# Changing an antibody Fv against an Shr-like protein

The target is the heme-binding protein Shr-like Hb-interacting domain-containing protein of *Alkalicoccus urumqiensis*, possibly just one domain of it.

Target sequence: MVNDDPVDDTQDETILLFPEDEAWRTNVNQVRSGATVVPESGWDTGTPGEITLSYVFPEGTTIVYTIVSTGYPDKEVTVTY

Starting Fv, numbered sequentially along each chain: VH: EVKLHQSGAELVNPGASVKISCKAPGYTFTNNYMEWVKQRPGHGLEWIGEINLKNGNTNYNEKFKDKATFTADTSSNTAYMQLSSLTSDDSAVYYCAKDSFAYWGQGTTVTVSS VL: DIELTQSPSSMYASLGERVTITCKASQDNFPDFNWFQQKPGKSPKTLIYHADKLEDGVPSRFSGSGSGQDYSLIISSLEFEDMGIYYCLQSFFGSLTFGGGTKLELK

The predicted pose of the binder on its target:
């Protein structure tokens, strides 16, 4: 689920929703899409059931995110904005 | 040492196609994407696009979407790039790269004869 | 359109000099930013990722800095082996752009 508004400075966020799994969420150590590796300052795992990304994209854009959690298989999440 | 191994140099006629391979070792698990890069003298480095070696998903630089086609063989951990309708502008060294450009292949020189 | 302006296009420097190469991005969105070195006849090699983080095996005389639109690669004390071409890369989800390159030559 995407919470974005590209014209508002509080709308620079994409919120990825997951069934809560505290061990998986707290062990996340990398977020990427293809060759683009998101710096740690660009994502946040502080909210149960969510990963917040400091990015938005124009409507119609499809981004495939890869979430890497230590000890778990990678998760791919496809977001269409 | 992680090494990407590319197929050898190609000399091809205008209008033809060429297919370049890039083999990754089987233990490159942290990022499934393989990147492709073009280098011509005077043009520096250009990103062509990428392919996910596990599921075949592709993402192309718009400049190259009608020139390059990516495929992959998951069983051999090998990516392929086909270049079509070759012209002299396609004469270049082509690189593959992996893990967000942490590892690069040795380059494949393509020369389109006149 | 994302543009990445790299400066200078070429330079001469002496051993032991401090060398600075800059890249200016046309947008200040939150990009992934990298620096590469390419020696004559060789493949490019990553030096710096995430603007300021040194890749494993890269000598500590290399450093990166910058944020937003302005990024720099610094060689604190130039060595003979540092001769080659340097490229920056801005990666912005499906829009990867290399700088034009800086050819570094020793006096």
């Amino acid at each position: 689920m995407v919470n974005d508004d590209p014209v508002d400075d509080t709308q620079d966020e994409t919120i990825l929703l997951f069934p809560e799994d505290e061990a998986w969420r707290t062990n996340v150590n990398q977020v990427r899409s293809g060759a683009t590796v998101v710096p740690e300052s660009g994502w946040d795992t502080g909210t149960p059931g969510e990963i917040t990304l400091s990015y938005v994209f124009p409507e119609g854009t499809t981004i495939v995110y890869t979430i890497v959690s230590t000890g778990y298989p990678d998760k791919e999440v496809t977001v269409t904005y | 040492e992680v090494k990407l191994h590319q197929s050898g140099a190609e000399l091809v006629n205008p209008g033809a196609s060429v297919k370049i391979s890039c083999k990754a070792p089987g233990y490159t698990f942290t990022n499934n994407y393989m990147e492709w890069v073009k280098q011509r003298p005077g043009h520096g480095l250009e990103w062509i696009g990428e392919i996910n070696l596990k599921n075949g998903n592709t993402n192309y630089n718009e400049k190259f979407k009608d020139k390059a086609t990516f495929t992959a063989d998951t069983s051999s951990n090998t990516a392929y790039m086909q270049l079509s309708s070759l012209t002299s502008d396609d004469s270049a060294v082509y690189y593959c790269a992996k893990d967000s450009f942490a590892y690069w292949g040795q380059g494949t020189t393509v020369t389109v004869s006149s | 359109d994302i543009e990445l302006t790299q400066s200078p296009s070429s330079m001469y420097a002496s051993l032991g000099e401090r060398v600075t190469i800059t890249c200016k991005a046309s947008q200040d969105n939150f990009p992934d930013f990298n620096w590469f070195q390419q020696k004559p006849g060789k493949s490019p090699k990553t030096l710096i990722y995430h603007a300021d983080k040194l890749e494993d095996g890269v000598p500590s005389r290399f450093s990166g800095s910058g944020s937003g639109q302005d990024y720099s690669l610094i060689i604190s004390s130039l060595e003979f082996e540092d001769m080659g071409i340097y490229y920056c890369l801005q990666s912005f989800f499906g829009s990867l752009t290399f700088g034009g390159g800086t050819k570094l030559e020793l006096k």

All structures and binding effects here, however plausible, are computed rather than measured.

## Step 1. VH Glu50 to Gly and VL Phe93 to Gly

VH Glu50, in CDR-H2, hydrogen-bonds to the backbone of target Ala35. VL Phe93, in CDR-L3, lies against a largely nonpolar patch formed by target Ser33, Thr36, Val38, Tyr55, Phe57, Ile63 and Tyr65. With both changed to glycine, predicted affinity is much lower, and the starting design remains the incumbent, the best so far. No reliable binding pose emerges. Lost contacts and looser loops are plausible causes, though neither change is tested alone.

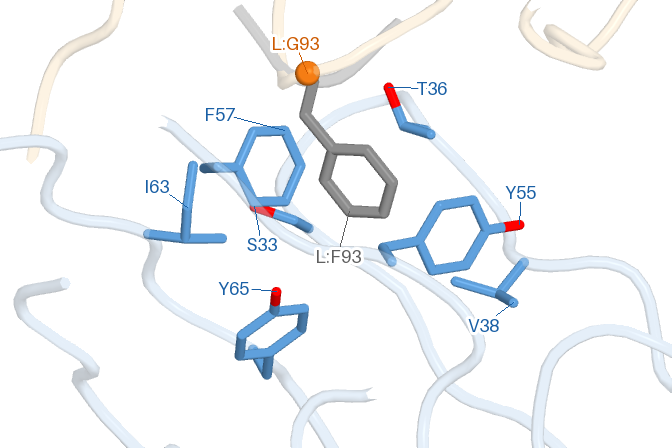
VL Phe93 (gray) to Gly (orange), overlaid on the earlier pose, with target residues including Tyr55, Phe57 and Ile63 in blue. These views use one predicted model apiece and draw its polar contacts as dashes; a bond that most other predictions lack is treated as absent in the text.

## Step 2. VL Phe93 to Trp

Tryptophan offers the same patch a larger ring system. Predicted affinity is lower, and the Fv cannot be placed with confidence. The site may have little room for extra bulk.

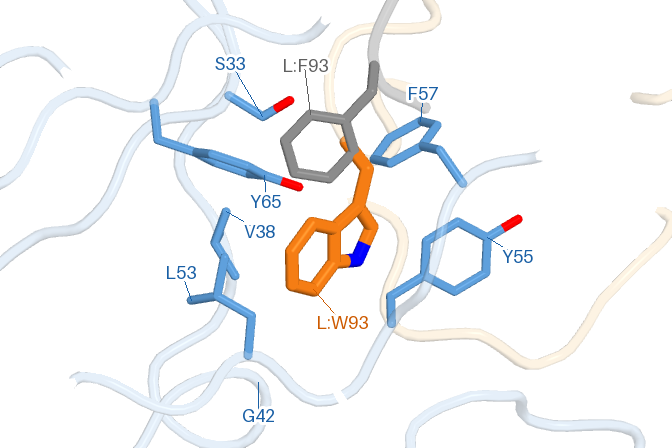
VL Phe93 to Trp beside target Val38, Tyr55, Phe57 and Tyr65.

## Step 3. VH Tyr33 to Asp and VL His50 to Met

VH Tyr33 in CDR-H1 rests on target Gly34, and VL His50 in CDR-L2 on target Val37. Replacing both lowers predicted affinity. There is no dependable structure to inspect, but the rings may cover these small nonpolar residues better than a carboxylate and a flexible chain can.

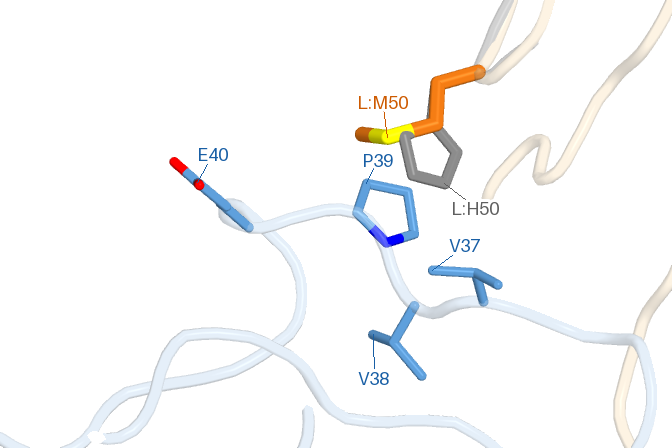
VL His50 to Met, overlaid on the earlier pose near target Val37 and Pro39.

## Step 4. VH Ser100 to His and VH Phe101 to Tyr

These CDR-H3 neighbors both touch target Ala35, and the serine also hydrogen-bonds to its backbone. The variant has lower predicted affinity and an uncertain pose. Both side chains grow, so crowding is one possible explanation.

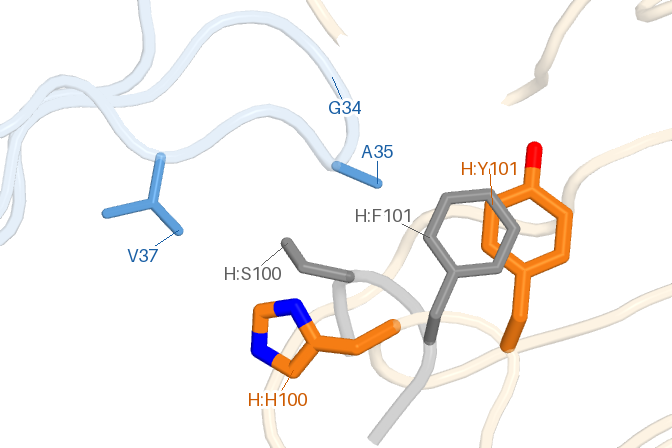
VH Ser100 to His and Phe101 to Tyr, with target Gly34, Ala35 and Val37.

## Step 5. VH Phe101 to Pro and VL Ser91 to Gly

VH Phe101 contacts target Ala35, while VL Ser91 in CDR-L3 hydrogen-bonds to target Thr36. Predicted affinity falls, and the new contacts cannot be assigned. Losing the ring, losing the hydroxyl or constraining CDR-H3 with proline could each contribute.

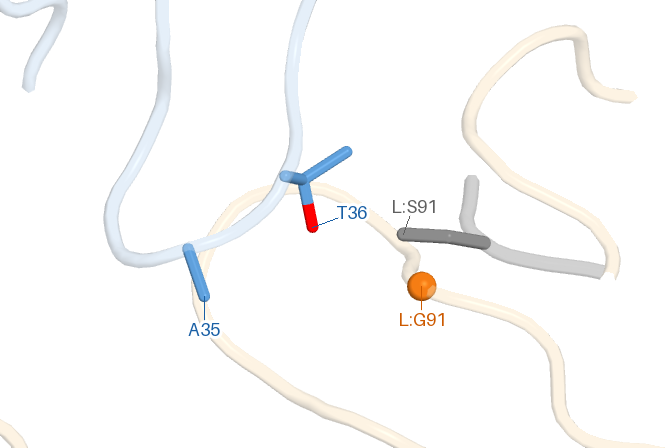
VL Ser91 to Gly beside target Ala35 and Thr36.

## Step 6. VH Ser100 to Glu

Here the serine that bonds to the backbone of target Ala35 changes alone. The result is lower predicted affinity, with no trustworthy pose. A long, charged side chain probably fits poorly where a small hydroxyl approaches the target's main chain.

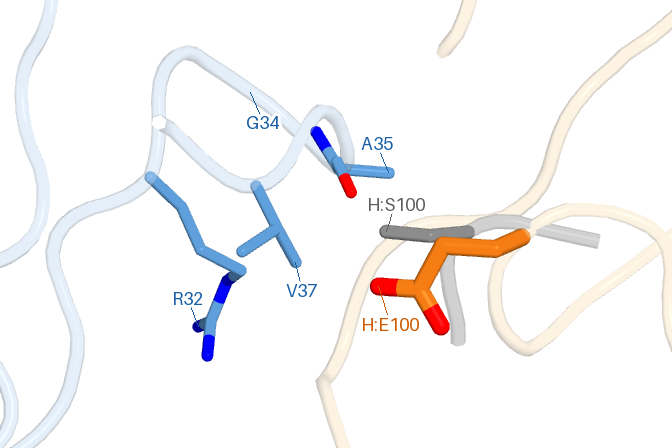
VH Ser100 to Glu, with target Arg32, Gly34 and Ala35.

## Step 7. VL Phe92 to Val

VL Phe92, in CDR-L3, only grazes target Thr36. With valine, predicted affinity is essentially unchanged, and the incumbent keeps its phenylalanine. The valine rests against target Phe57, a contact that brings no evident gain. The ring seems dispensable in this setting.

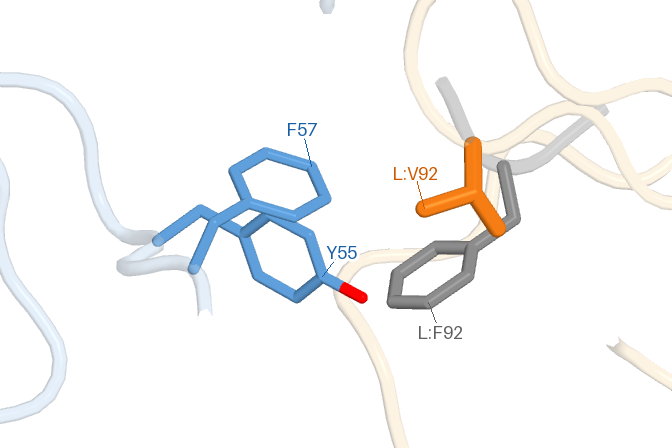
VL Phe92 to Val near target Tyr55 and Phe57.

## Step 8. VL Phe93 to Lys

Lysine replaces the ring that meets target Tyr55, Phe57, Ile63 and their neighbors. Predicted affinity drops, and the binding geometry is unresolved. A likely reason is the cost of drawing a charged group out of water onto a mostly nonpolar surface.

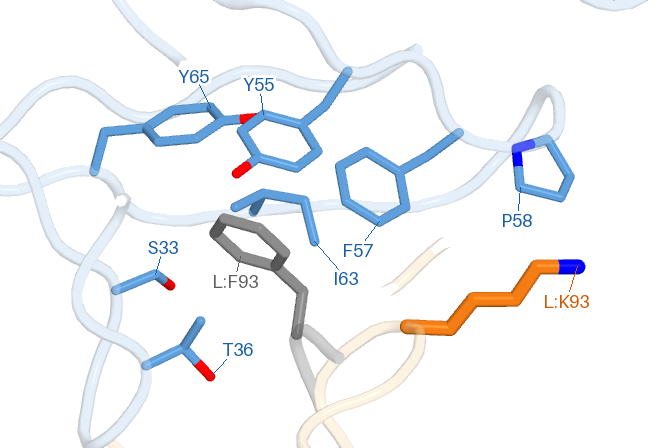
VL Phe93 to Lys, overlaid on the earlier pose with target Tyr55, Phe57 and Ile63.

## Step 9. VH Asn57 to Tyr and VL Phe93 to Pro

VH Asn57, in CDR-H2, has no consistent contact with the target, whereas VL Phe93 spans the nonpolar patch. Predicted affinity is much higher, and both changes enter the new incumbent.

VL Pro93 sits against target Ser33, Thr36, Phe57 and Ile63, and the backbone of neighboring VL Phe92 gains a hydrogen bond to target Thr36. VH Tyr57 still has no steady partner. Proline restricts backbone rotation, so it may hold CDR-L3 in a useful shape while supplying a compact nonpolar surface. Because the changes arrive together, however, the gain belongs to the pair.

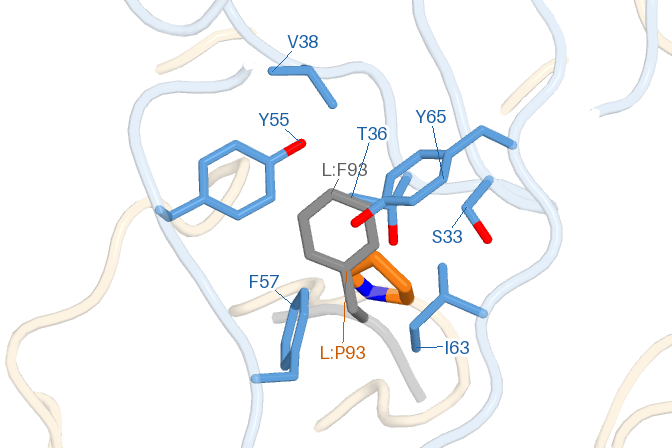
VL Phe93 to Pro among target Ser33, Thr36, Phe57 and Ile63.

## Step 10. VH Ser100 to Ala and VL Pro93 to Phe

This step removes the VH hydroxyl that bonds to target Ala35 and restores phenylalanine where VL Pro93 meets the nonpolar patch. Against the new incumbent, predicted affinity is much lower.

VH Ala100 still touches target Ala35 but lacks the hydrogen bond. VL Phe93 spreads over the patch, its backbone bonding to target Thr36. Elsewhere, VH Asn32 bonds to target Glu76 and VH Tyr57 reaches target Thr78. These additions apparently fail to offset losing the hydroxyl, the proline or both.

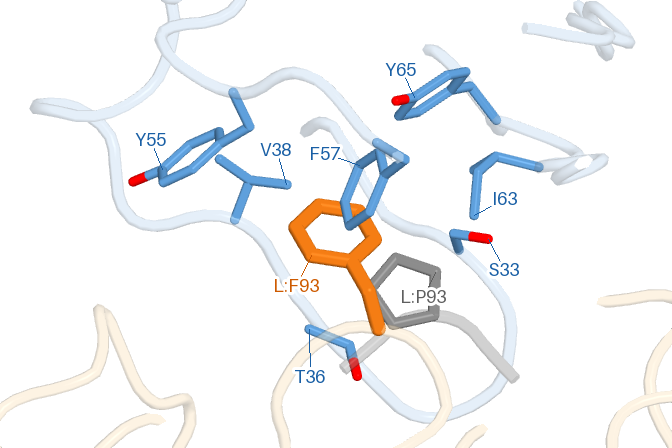
VL Pro93 to Phe, with target Thr36, Val38, Tyr55 and Tyr65.

## Step 11. VH Tyr33 to Phe and VL Asp32 to Asn

VH Tyr33 lies on target Gly34, and VL Asp32, in CDR-L1, touches target Val37. These two conservative changes lower predicted affinity sharply.

VH Phe33 contacts target Gly34 and Val64, and VL Asn32 hydrogen-bonds to the backbone of target Val37. Target Glu76 trades a hydrogen bond with VH Asn55 for one with VH Asn32. The contacts do not explain so large a loss.

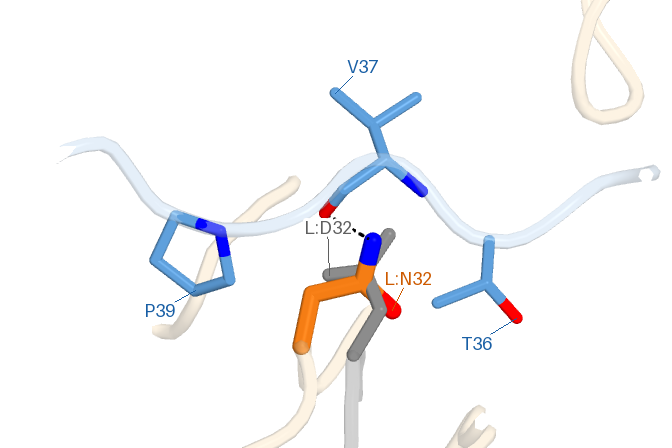
VL Asp32 to Asn beside target Thr36, Val37 and Pro39.

## Step 12. VH Glu35 to Ile

VH Glu35, in CDR-H1, sits against target Ala35. Isoleucine gives a much lower predicted affinity.

The new side chain still touches that alanine, but VH Ser100 and Phe101 lose their packing against it, while VH Tyr33 and Glu50 move in. The hydrogen bond from VH Asn31 slips from the backbone of target Gly34 to that of Ala35. Although a nonpolar residue looks a natural partner for alanine, this branched one may disturb the surrounding fit.

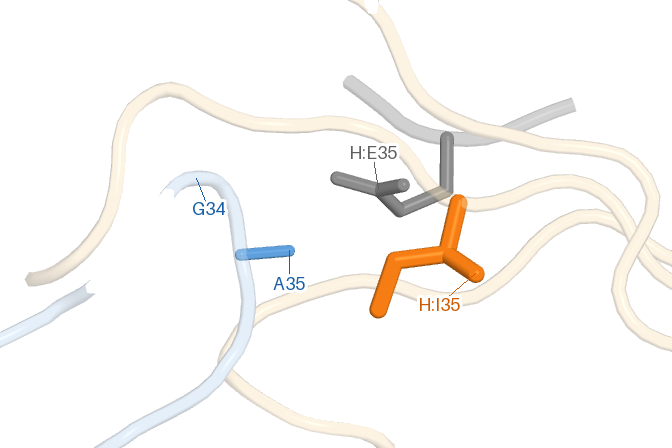
VH Glu35 to Ile, with target Gly34 and Ala35.

## Step 13. VL Pro93 to Tyr

Tyrosine replaces the proline that contacts target Ser33, Thr36, Phe57 and Ile63. Predicted affinity falls steeply, and no convincing pose is found. This single change supports the inference that the site prefers a compact, rigid residue to a large aromatic one.

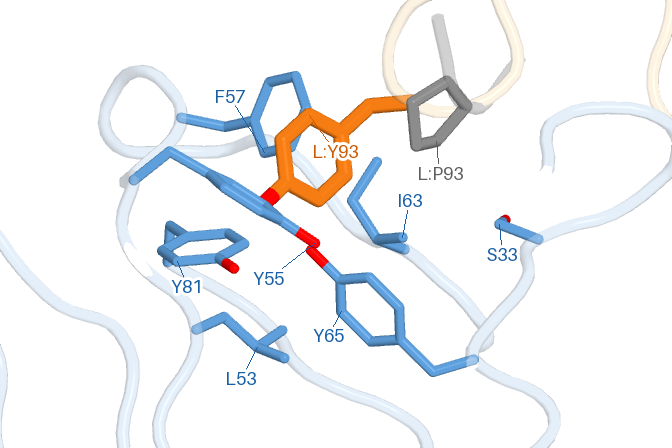
VL Pro93 to Tyr, overlaid on the earlier pose near target Tyr55, Phe57 and Tyr65.

## Step 14. VL Ser91 to Asn and VL Pro93 to Gln

VL Ser91 touches and hydrogen-bonds to target Thr36, beside the patch occupied by VL Pro93. With amides at both positions, predicted affinity is far lower. The pose is too uncertain to interpret, but added polarity or a less constrained CDR-L3 could be responsible.

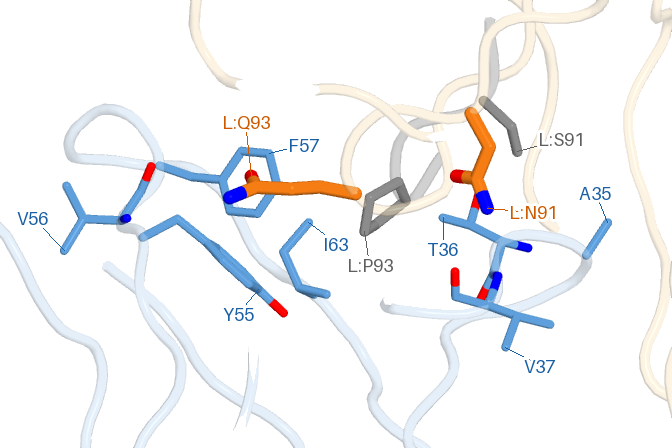
VL Ser91 to Asn and Pro93 to Gln, overlaid on the earlier pose with target Thr36, Phe57 and Ile63.

## Step 15. VH Asn52 to Tyr

VH Asn52, in CDR-H2, hydrogen-bonds to target Glu76. Predicted affinity is higher with tyrosine, and this variant becomes the incumbent.

VH Tyr52 keeps a hydrogen bond to target Glu76 and lays its ring against both that residue and target Val64. The pose shifts: VH Tyr33 now touches target Val64 and bonds to its backbone, and VH Tyr57 meets target Thr62. VH Thr30 and Asn31 lose their contacts with target Arg32, and the latter also loses its bond to target Gly34. Broader coverage of the target's strands probably outweighs these losses.

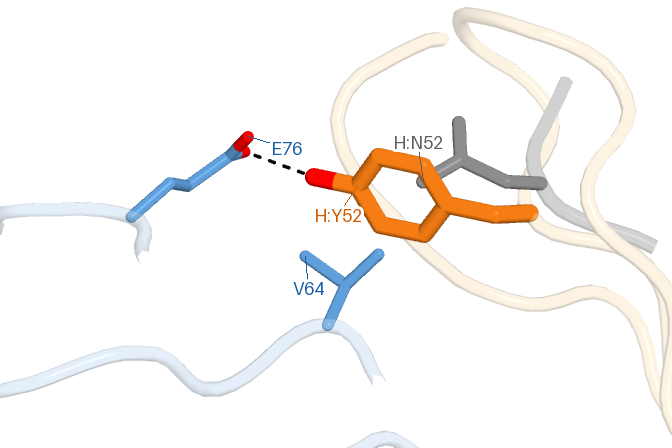
VH Asn52 to Tyr beside target Val64 and Glu76, with the old binder overlaid on the new pose.

## What this target wants from a binder

The best design combines VH Asn52 to Tyr, VH Asn57 to Tyr and VL Phe93 to Pro. Its predicted affinity is much higher than that of the starting Fv, and its interface is modelled with moderate confidence.

Final Fv: VH: EVKLHQSGAELVNPGASVKISCKAPGYTFTNNYMEWVKQRPGHGLEWIGEIYLKNGYTNYNEKFKDKATFTADTSSNTAYMQLSSLTSDDSAVYYCAKDSFAYWGQGTTVTVSS VL: DIELTQSPSSMYASLGERVTITCKASQDNFPDFNWFQQKPGKSPKTLIYHADKLEDGVPSRFSGSGSGQDYSLIISSLEFEDMGIYYCLQSFPGSLTFGGGTKLELK

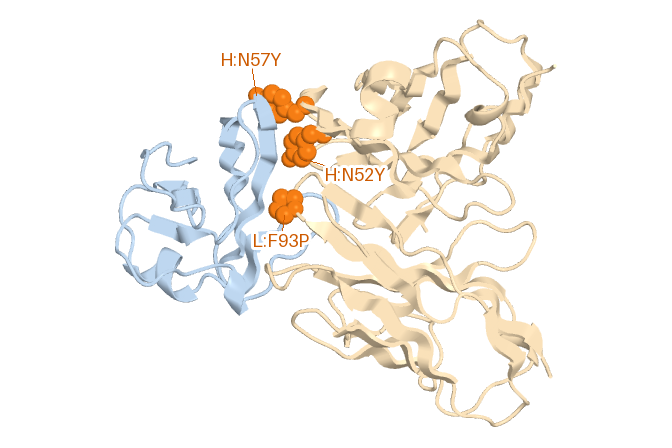
The final complex, with the target pale blue, the binder pale orange and the changed side chains as orange spheres.

The predictions favor a compact, nonpolar proline at VL 93, facing the patch around target Tyr55, Phe57, Ile63 and Tyr65. Beside it, VL Ser91 and the backbone of VL Phe92 hydrogen-bond to target Thr36, while VL Asp32 and His50 meet target Val37. VL Phe30, never varied, covers target Ser41, Gly42, Ser54 and Tyr55.

Along the strands bearing target Thr62, Val64, Glu76 and Thr78, the favored design places tyrosines at VH 33, 52 and 57. All three supply packing and the first two add hydrogen bonds, though only the benefit of VH Tyr52 is isolated. VH Lys54, also untested, forms a salt bridge with target Glu76. Around target Gly34 and Ala35, the predictions favor keeping the small hydroxyl of VH Ser100, along with VH Phe101 and Glu35.

They argue against large aromatic or charged residues at VL 93, a long acidic side chain at VH 100, and isoleucine at VH 35. They also caution against judging a change by how many residues it touches, since variants that gain contacts can still have much lower predicted affinity.